# Mutating a minibinder against dihydrolipoamide acetyltransferase

The target is the dihydrolipoamide acetyltransferase component of the pyruvate dehydrogenase complex from Pseudomonadota.

Target sequence: MSEIKNIQLPDIGDFDEVEVIEILVSVGDTIKADDSIITLESDKASMEIPAPWAGVVTEINIALGDKIKQGDVLLALQTEEDSVATSEESIAEVINTDQKSYL

Starting binder sequence: SLEYRRERERAFRRIRKAFLREAREEILRLLRELPFSEELRREFGRYAEEMEEVLEMADRLPPEELKEYYIYLYRGWRRVVEVAEEIRERLRNQ

Backbone model:
């Protein structure tokens, strides 16, 4: 079964809030990692936010004009998740902790 | 690939054009419905005119220029909506 992953607004630096000025995807779109998904604007700068991974857009949780901040959910993707890979990532993080202790 | 990038750019162009059409219609409706000052009517009417002009040339514009026009016109639309809400609030307080 595929997995639904939420994309959250990442750390945007010194800004507390930014405005959504453009939504570059629609429900049903297939996107690739690094595709631009939204354009945000602060007082003096605009920025495009890239997709962190590939998938099919299942939901858009924002609208034009919304003021958003780090951690706000932007949209949801349906991804092809390898359950073994997800479990290995969790196990790999535990192993990495042990490797750091090795020194 | 170049073909995928071209498809994405066409999709962005479509999205920007759709917003500009809807924003222009909304501005014109607000100008009919609300008592803007004469100066504001001229300013906001120019945003609607510029949206129409950009729509006419959108398919010929380089993507970066269309994006710059879009951002400018989005700001114009936002200003119109903000002023419209201020006017509505004043009318409610009367």
């Amino acid at each position: 079964m595929s997995e639904i992953k939420n994309i959250q607004l990442p750390d945007i630096g010194d800004f507390d809030e930014v405005e959504v000025i453009e939504i570059l995807v629609s429900v049903g779109d297939t996107i690739k990692a690094d595709d631009s998904i939204i354009t945000l604007e602060s007082d003096k700068a605009s920025m495009e936010i890239p997709a962190p991974w590939a998938g099919v857009v299942t939901e858009i949780n924002i609208a034009l004009g919304d003021k958003i901040k780090q951690g706000d959910v932007l949209l949801a993707l349906q991804t092809e998740e390898d359950s073994v890979a997800t479990s290995e990532e969790s196990i790999a993080e535990v192993i990495n902790t042990d490797q750091k202790s090795y020194l | 690939s170049l073909e995928y990038r071209r498809e994405r750019e066409r999709a962005f162009r479509r999205i920007r054009k759709a917003f500009l059409r809807e924003a222009r219609e909304e501005i014109l409706r607000l100008l009919r419905e609300l008592p803007f000052s004469e100066e504001l009517r001229r300013e906001f009417g120019r945003y609607a005119e510029e949206m129409e002009e950009v729509l006419e040339m959108a398919d010929r514009l380089p993507p970066e220029e269309l994006k710059e026009y879009y951002i400018y016109l989005y700001r114009g639309w936002r200003r119109v909506v903000e002023v419209a809400e201020e006017i509505r609030e004043r009318l409610r307080n009367q």

Every structure and every verdict on binding here is computed; none has been measured.

## The charged side chains of helices 1 and 3

Candidate 1 makes R16N in the binder's helix 1 and is predicted to destabilize the complex greatly. In the starting design, R16 lies against target E22 and forms a salt bridge with it. Asparagine is shorter and neutral, and the variant cannot be placed reliably on the target. In this background, E22 probably needs the positive partner it has just lost. The starting design stays the current lead.

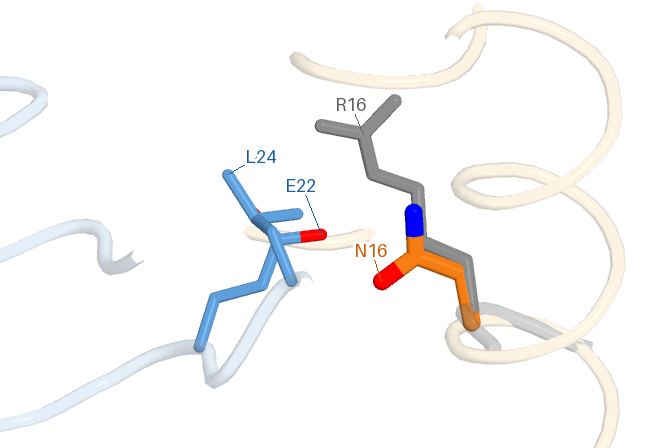
R16N is overlaid on the earlier pose near target E22 and L24, with the old side chain gray, the new one orange and the target's residues blue. Only one of the repeated predictions is pictured each time, with dashes for its possible hydrogen bonds; the description keeps to bonds found in a majority of the models.

Candidate 2 pairs R8E with F19Y, both in helix 1, and is far inferior by the score. Binder R8 forms a salt bridge with target D35 and a hydrogen bond to the backbone of target S36, while binder F19 rests on target L64. No dependable binding mode emerges for the variant. A glutamate facing an aspartate suggests repulsion, although the added hydroxyl at position 19 may also contribute.

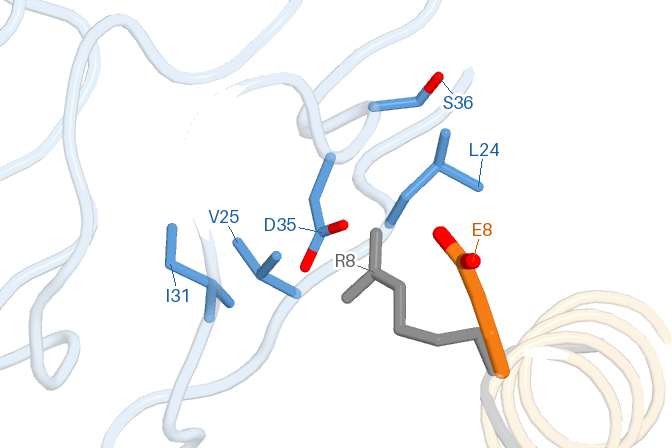
R8E is superimposed on the earlier pose, with target L24, D35 and S36.

Candidate 3, R78W in helix 3, is expected to hurt badly. The arginine lies along target E19 and pairs with its charge. Tryptophan offers a broad, rigid ring that cannot form a salt bridge, and the docking becomes uncertain. Lost charge is a likely cause, perhaps compounded by bulk.

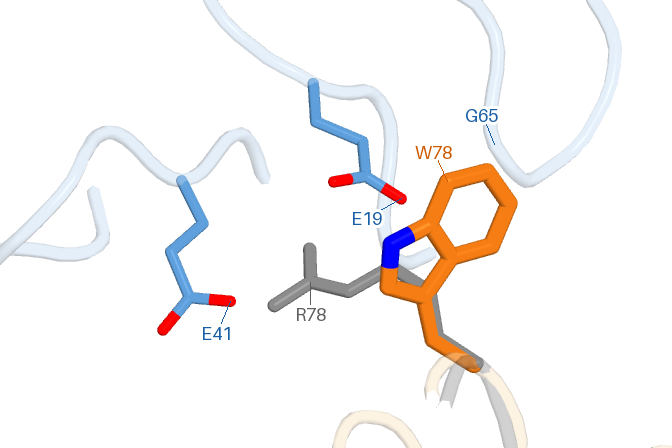
R78W is laid onto the earlier pose beside target E19, E41 and G65.

With R16Y, candidate 4 falls far below the current lead by the score. Tyrosine is larger than asparagine and could donate a hydrogen bond to target E22, yet it too leaves the binder without a convincing placement. Both neutral replacements give up the salt bridge, which supports the idea that positive charge near E22 matters.

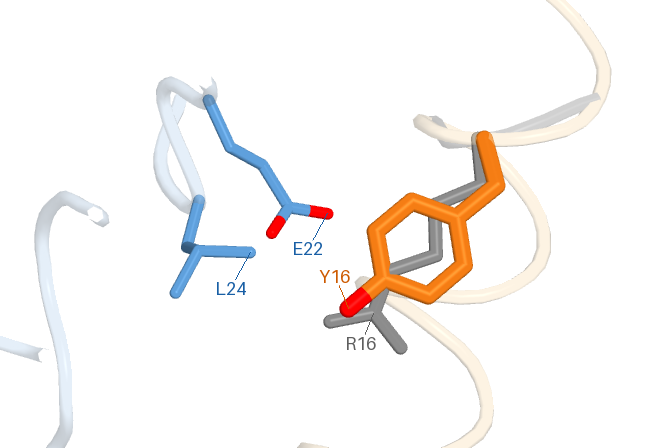
R16Y appears on the earlier pose with target E22 and L24.

Candidate 5 combines R8H, K67R, Y70R and R75N, and the predicted destabilization is large. Besides the contact of binder R8 with target D35, these mutations disturb much of helix 3: K67 pairs with target E48, R75 pairs with target E41, and Y70 hydrogen bonds to the backbone of target I21 while leaning on target E22. The variant has no trustworthy modelled interface, and the damage cannot be assigned to any one change.

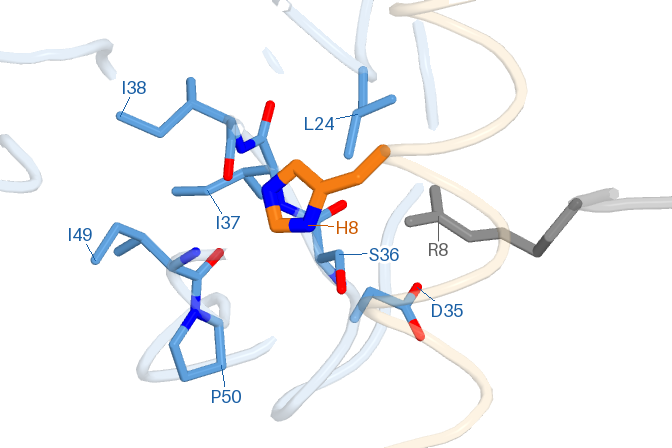
R8H is overlaid on the earlier pose among target residues including D35, S36, I38 and P50.

R8T alone, candidate 6, is expected to hurt. Threonine is short, branched and uncharged, so it probably cannot reproduce the arginine's reach to target D35 and the S36 backbone. The binder's position is again unresolved. Because nothing else changes, this is direct evidence that the predictions value R8.

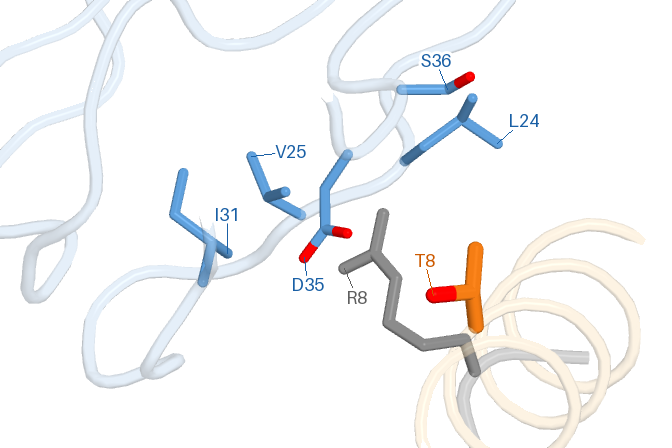
R8T is set on the earlier pose near target I31, D35 and S36.

## Around target L24 and L64

Candidate 7 introduces I15Q in helix 1 and is inferior by the score. Binder I15 makes a hydrophobic contact with target L24, whereas the glutamine variant finds no clear seat on the target. Glutamine may sacrifice that nonpolar contact without gaining a strong polar one in return.

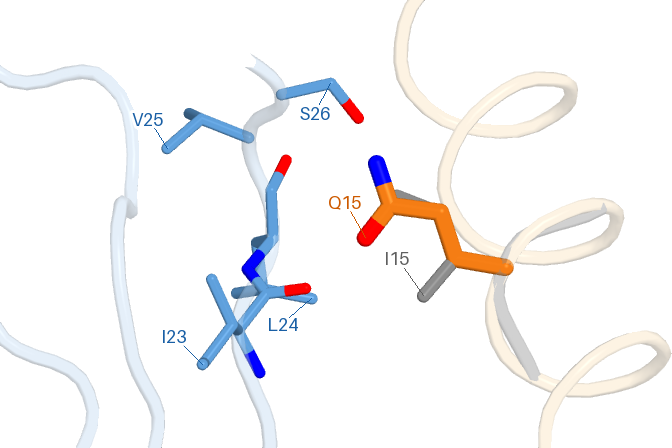
I15Q is overlaid on the earlier pose alongside target I23, L24, V25 and S26.

Candidate 8, F19L with R78E, is predicted to destabilize the complex. Leucine replaces the ring that touches target L64, and glutamate reverses the charge facing target E19. Repulsion and poorer packing are both plausible. The penalty is smaller than for R78W alone, and without a reliable pose the contacts cannot explain why.

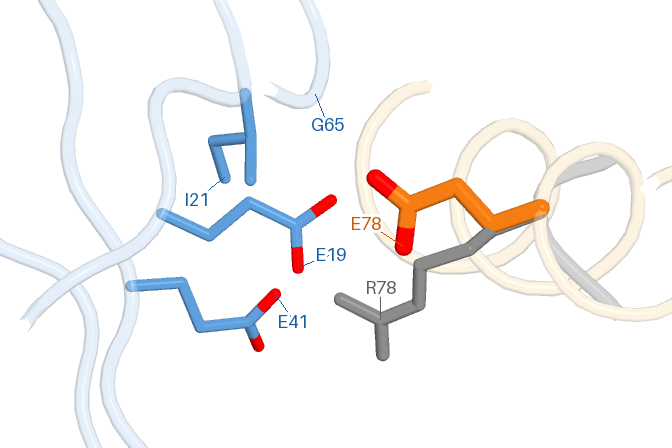
R78E is placed on the earlier pose with target E19, I21, E41 and G65.

Candidate 9 carries R8L, F12W, I15L and Y74F, a set expected to hurt severely. It removes the salt bridge to target D35 and reshapes binder F12 and I15, which both sit against target L24. It also deletes the hydroxyl of binder Y74 in helix 3, which hydrogen bonds to target E19 and the backbone of V20 and G65. The prediction settles on no credible arrangement. Losing R8 is already a suspect, but the other mutations cannot be judged separately.

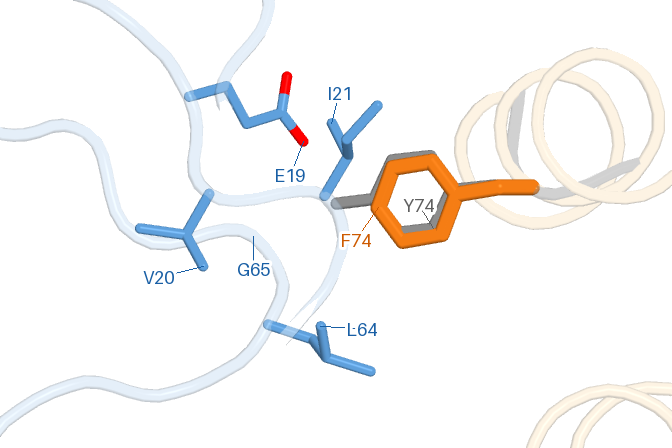
Y74F is superimposed on the earlier pose amid target E19, V20, I21, L64 and G65.

Candidate 10 makes I15R and is predicted to stabilize the complex greatly. Where isoleucine touches target L24, arginine extends along target V25, hydrogen bonds to S26 and forms a salt bridge with D29. Its long aliphatic stem appears to preserve packing while its charged tip gains an acidic partner, a combination glutamine cannot offer. I15R is carried forward, and this candidate becomes the current lead.

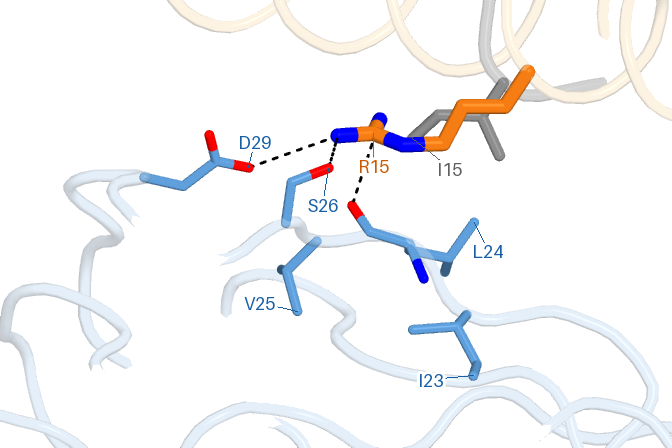
I15R is shown with target I23, L24, V25, S26 and D29.

## Helix 3 and binder position 8

Candidate 11 adds K67N and R78F to the current lead and is far inferior by the score. The mutations remove helix 3's salt bridges to target E48 and E19, respectively, and no well-defined complex results. R15 apparently cannot make up for neutralizing these positions on the other contacting helix.

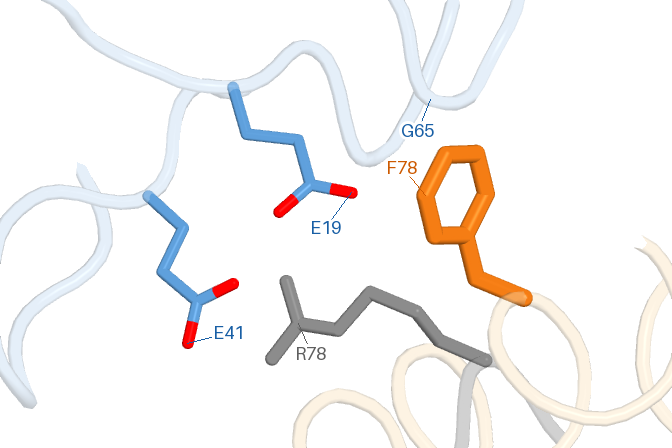
R78F is drawn near target E19, E41 and G65.

For candidate 12, R8L with I71M, the prediction is a strongly destabilized complex. In the current lead, binder R8 lies against target D35 and bonds to the S36 backbone, while binder I71 only grazes target I21 and S46. The variant's placement is unreliable. Leucine has no side-chain hydrogen bond donor, making R8L the likelier cause, though methionine is not tested separately.

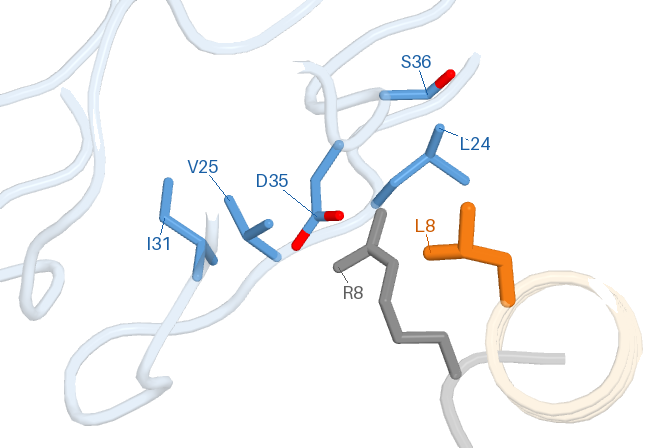
R8L is shown with target L24, V25, I31, D35 and S36.

Candidate 13 brings together R15L, Y70F, I71V and Y74L, and is expected to hurt. The binder shifts to a different pose. L15 now contacts target I12, M47, I49 and P50; F70 meets target D34 and P50; V71 touches target A33; and L74 touches target P52. Gone are the polar links from R15 to target S26 and D29, and from the tyrosines to the target strand spanning E19 to I21. Such directional bonds may help specify where the binder sits, which nonpolar contacts do less well.

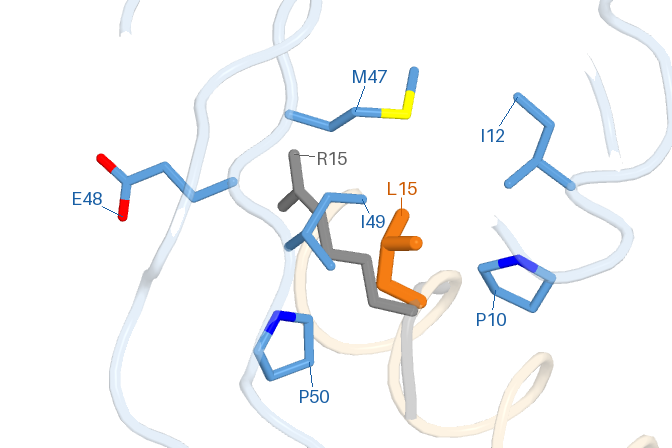
R15L is shown with the old binder laid onto the new pose, near target I12, M47, I49 and P50.

Candidate 14, with R8L, F19H, Y74F and R78S, is markedly inferior by the score and yields no dependable pose. It gives up the hydrogen bond from R8 to target S36, those from Y74 to target E19 and V20, and the salt bridge from R78 to target E19. Binder F19 only brushes target L64 beforehand. The arginine losses could suffice to explain the large drop, so little is learned about positions 19 and 74.

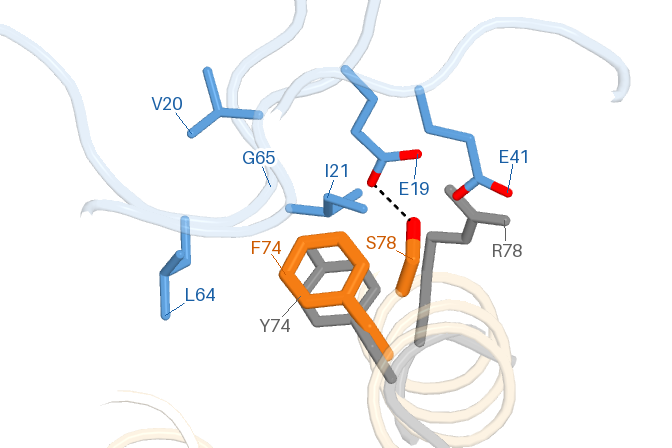
Y74F and R78S are drawn with target residues including E19, I21, E41 and G65.

## Around target I21, E22 and E48

Candidate 15 combines F12R, R16N, R29E and L40E, and is superior by the score. Binder R12 keeps the contact that phenylalanine makes with target L24 and adds salt bridges to target E22 and E48. Binder N16 hydrogen bonds to E22 in place of the former salt bridge. R16N is very costly alone in candidate 1, so R12 plausibly takes over as the positive partner of E22. Binder positions 29 in helix 1 and 40 in helix 2 make no lasting target contact before or after. No mutation is isolated here, and all four pass into the current lead.

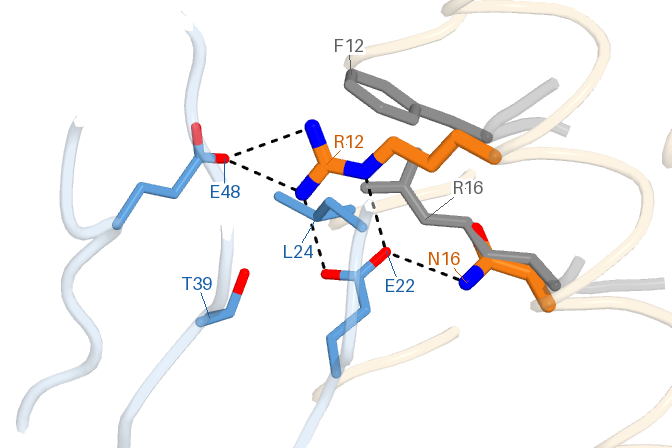
F12R and R16N are shown beside target E22, L24, T39 and E48.

Candidate 16, K67R with Y74F, is expected to help. Lysine pairs only with target E48, whereas arginine's broad guanidinium group bridges target E22 and E48 and hydrogen bonds to S46. Binder F74 loses the hydrogen bond to target E19 but still lies against E19 and I21, and now reaches L64 and G65 too. Nearby, binder F19 gains contact with target L64, binder I71 with target I21, and binder W77 with target G65, suggesting a closer fit across this patch.

Each mutation has appeared in heavily penalized candidates, but always alongside the loss of R8 and other changes. Their individual contributions remain unknown, and both join the current lead.

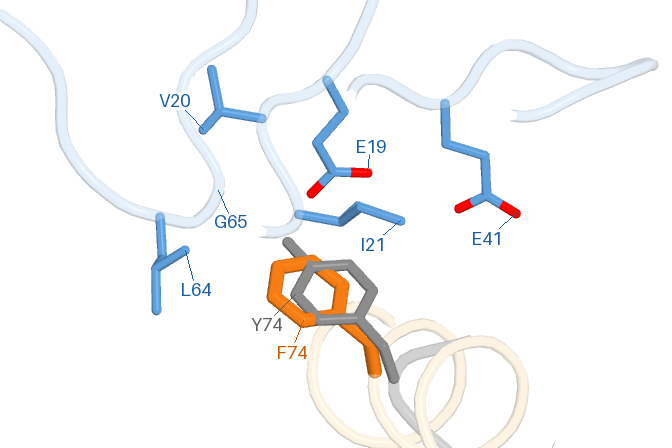
Y74F is drawn among target E19, V20, I21, E41, L64 and G65.

S1A and R67A, in candidate 17, are predicted to destabilize the complex. Binder position 1 sits in a terminal loop and has no persistent target contact with either side chain. Alanine at 67 loses the links to target E22, E48 and S46, and binder F74 also slips off target G65. Shortening R67 is the probable cause, and neither mutation is kept.

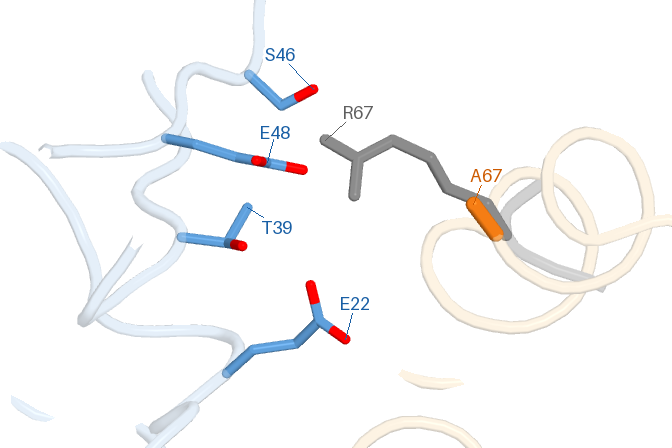
R67A is shown facing target E22, T39, S46 and E48.

Candidate 18 makes Y4R, R5E, I27V and F74Y, and is far inferior by the score. Binder Y4, early in helix 1, rests on target K32 and D35 and hydrogen bonds to D35. Arginine there forms a salt bridge with D35 and bonds to the backbone of target T30, but brings its positive charge close to that of K32. Binder positions 5 and 27 have no steady part in the interface.

Y74 regains hydrogen bonds to target E19, V20 and G65, yet binder I71 loses target I21, binder W77 loses target G65, and binder R67 loses its bond to target S46. Repulsion and looser packing may outweigh the new polar bonds, though the mutations are not separated. The current lead is unchanged.

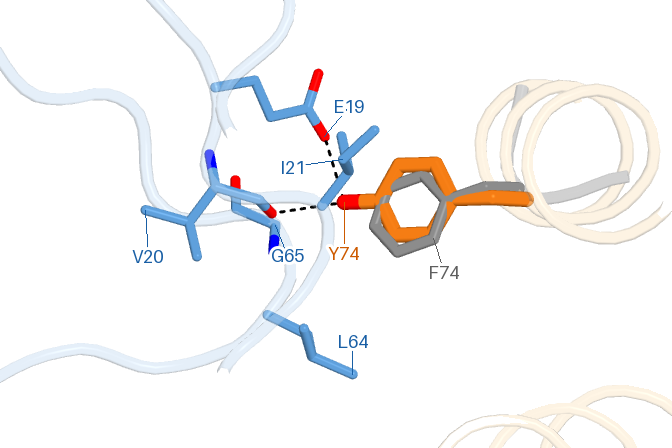
F74Y is drawn with target E19, V20, I21, L64 and G65.

## The whole interface

The best design overall is candidate 16, which is far superior to the start by the score and has a confidently predicted interface. It carries F12R, I15R, R16N, R29E, L40E, K67R and Y74F.

Final binder sequence: SLEYRRERERARRRRNKAFLREAREEILELLRELPFSEEERREFGRYAEEMEEVLEMADRLPPEELREYYIYLFRGWRRVVEVAEEIRERLRNQ

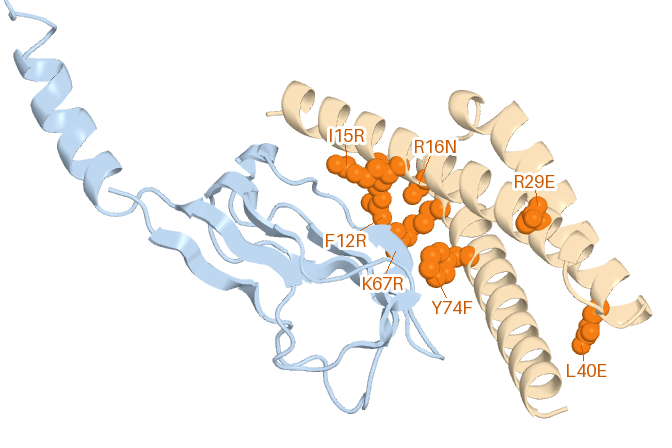
The whole final complex shows the target in pale blue and the binder in pale orange, with side chains that differ from the start as orange spheres.

The predictions favor a binder that meets this target's acidic surface with long, positive side chains. On helix 1, that means R8 for target D35, R12 for target E22 and E48, and R15 for target D29. On helix 3, it means R67 for target E22 and E48, R75 for target E41, and R78 for target E19. Single mutations support arginine at 8, 15 and 78 most directly. A neutral hydrogen bond donor at 16 appears acceptable when another residue supplies positive charge to E22.

Among these charges, the models favor close aromatic and aliphatic packing: binder F19 on target L64, I71 and F74 around target I21, and W77 on target G65. Tyrosines at binder positions 4 and 70 combine packing with hydrogen bonds, while phenylalanine is the apparent preference at 74, on evidence from combined mutations only.

The predictions disfavor leaving the target's contacted acids without a positive partner, and more tentatively, placing like charges opposite target D35, E19 or K32, or exchanging several polar anchors for nonpolar side chains at once.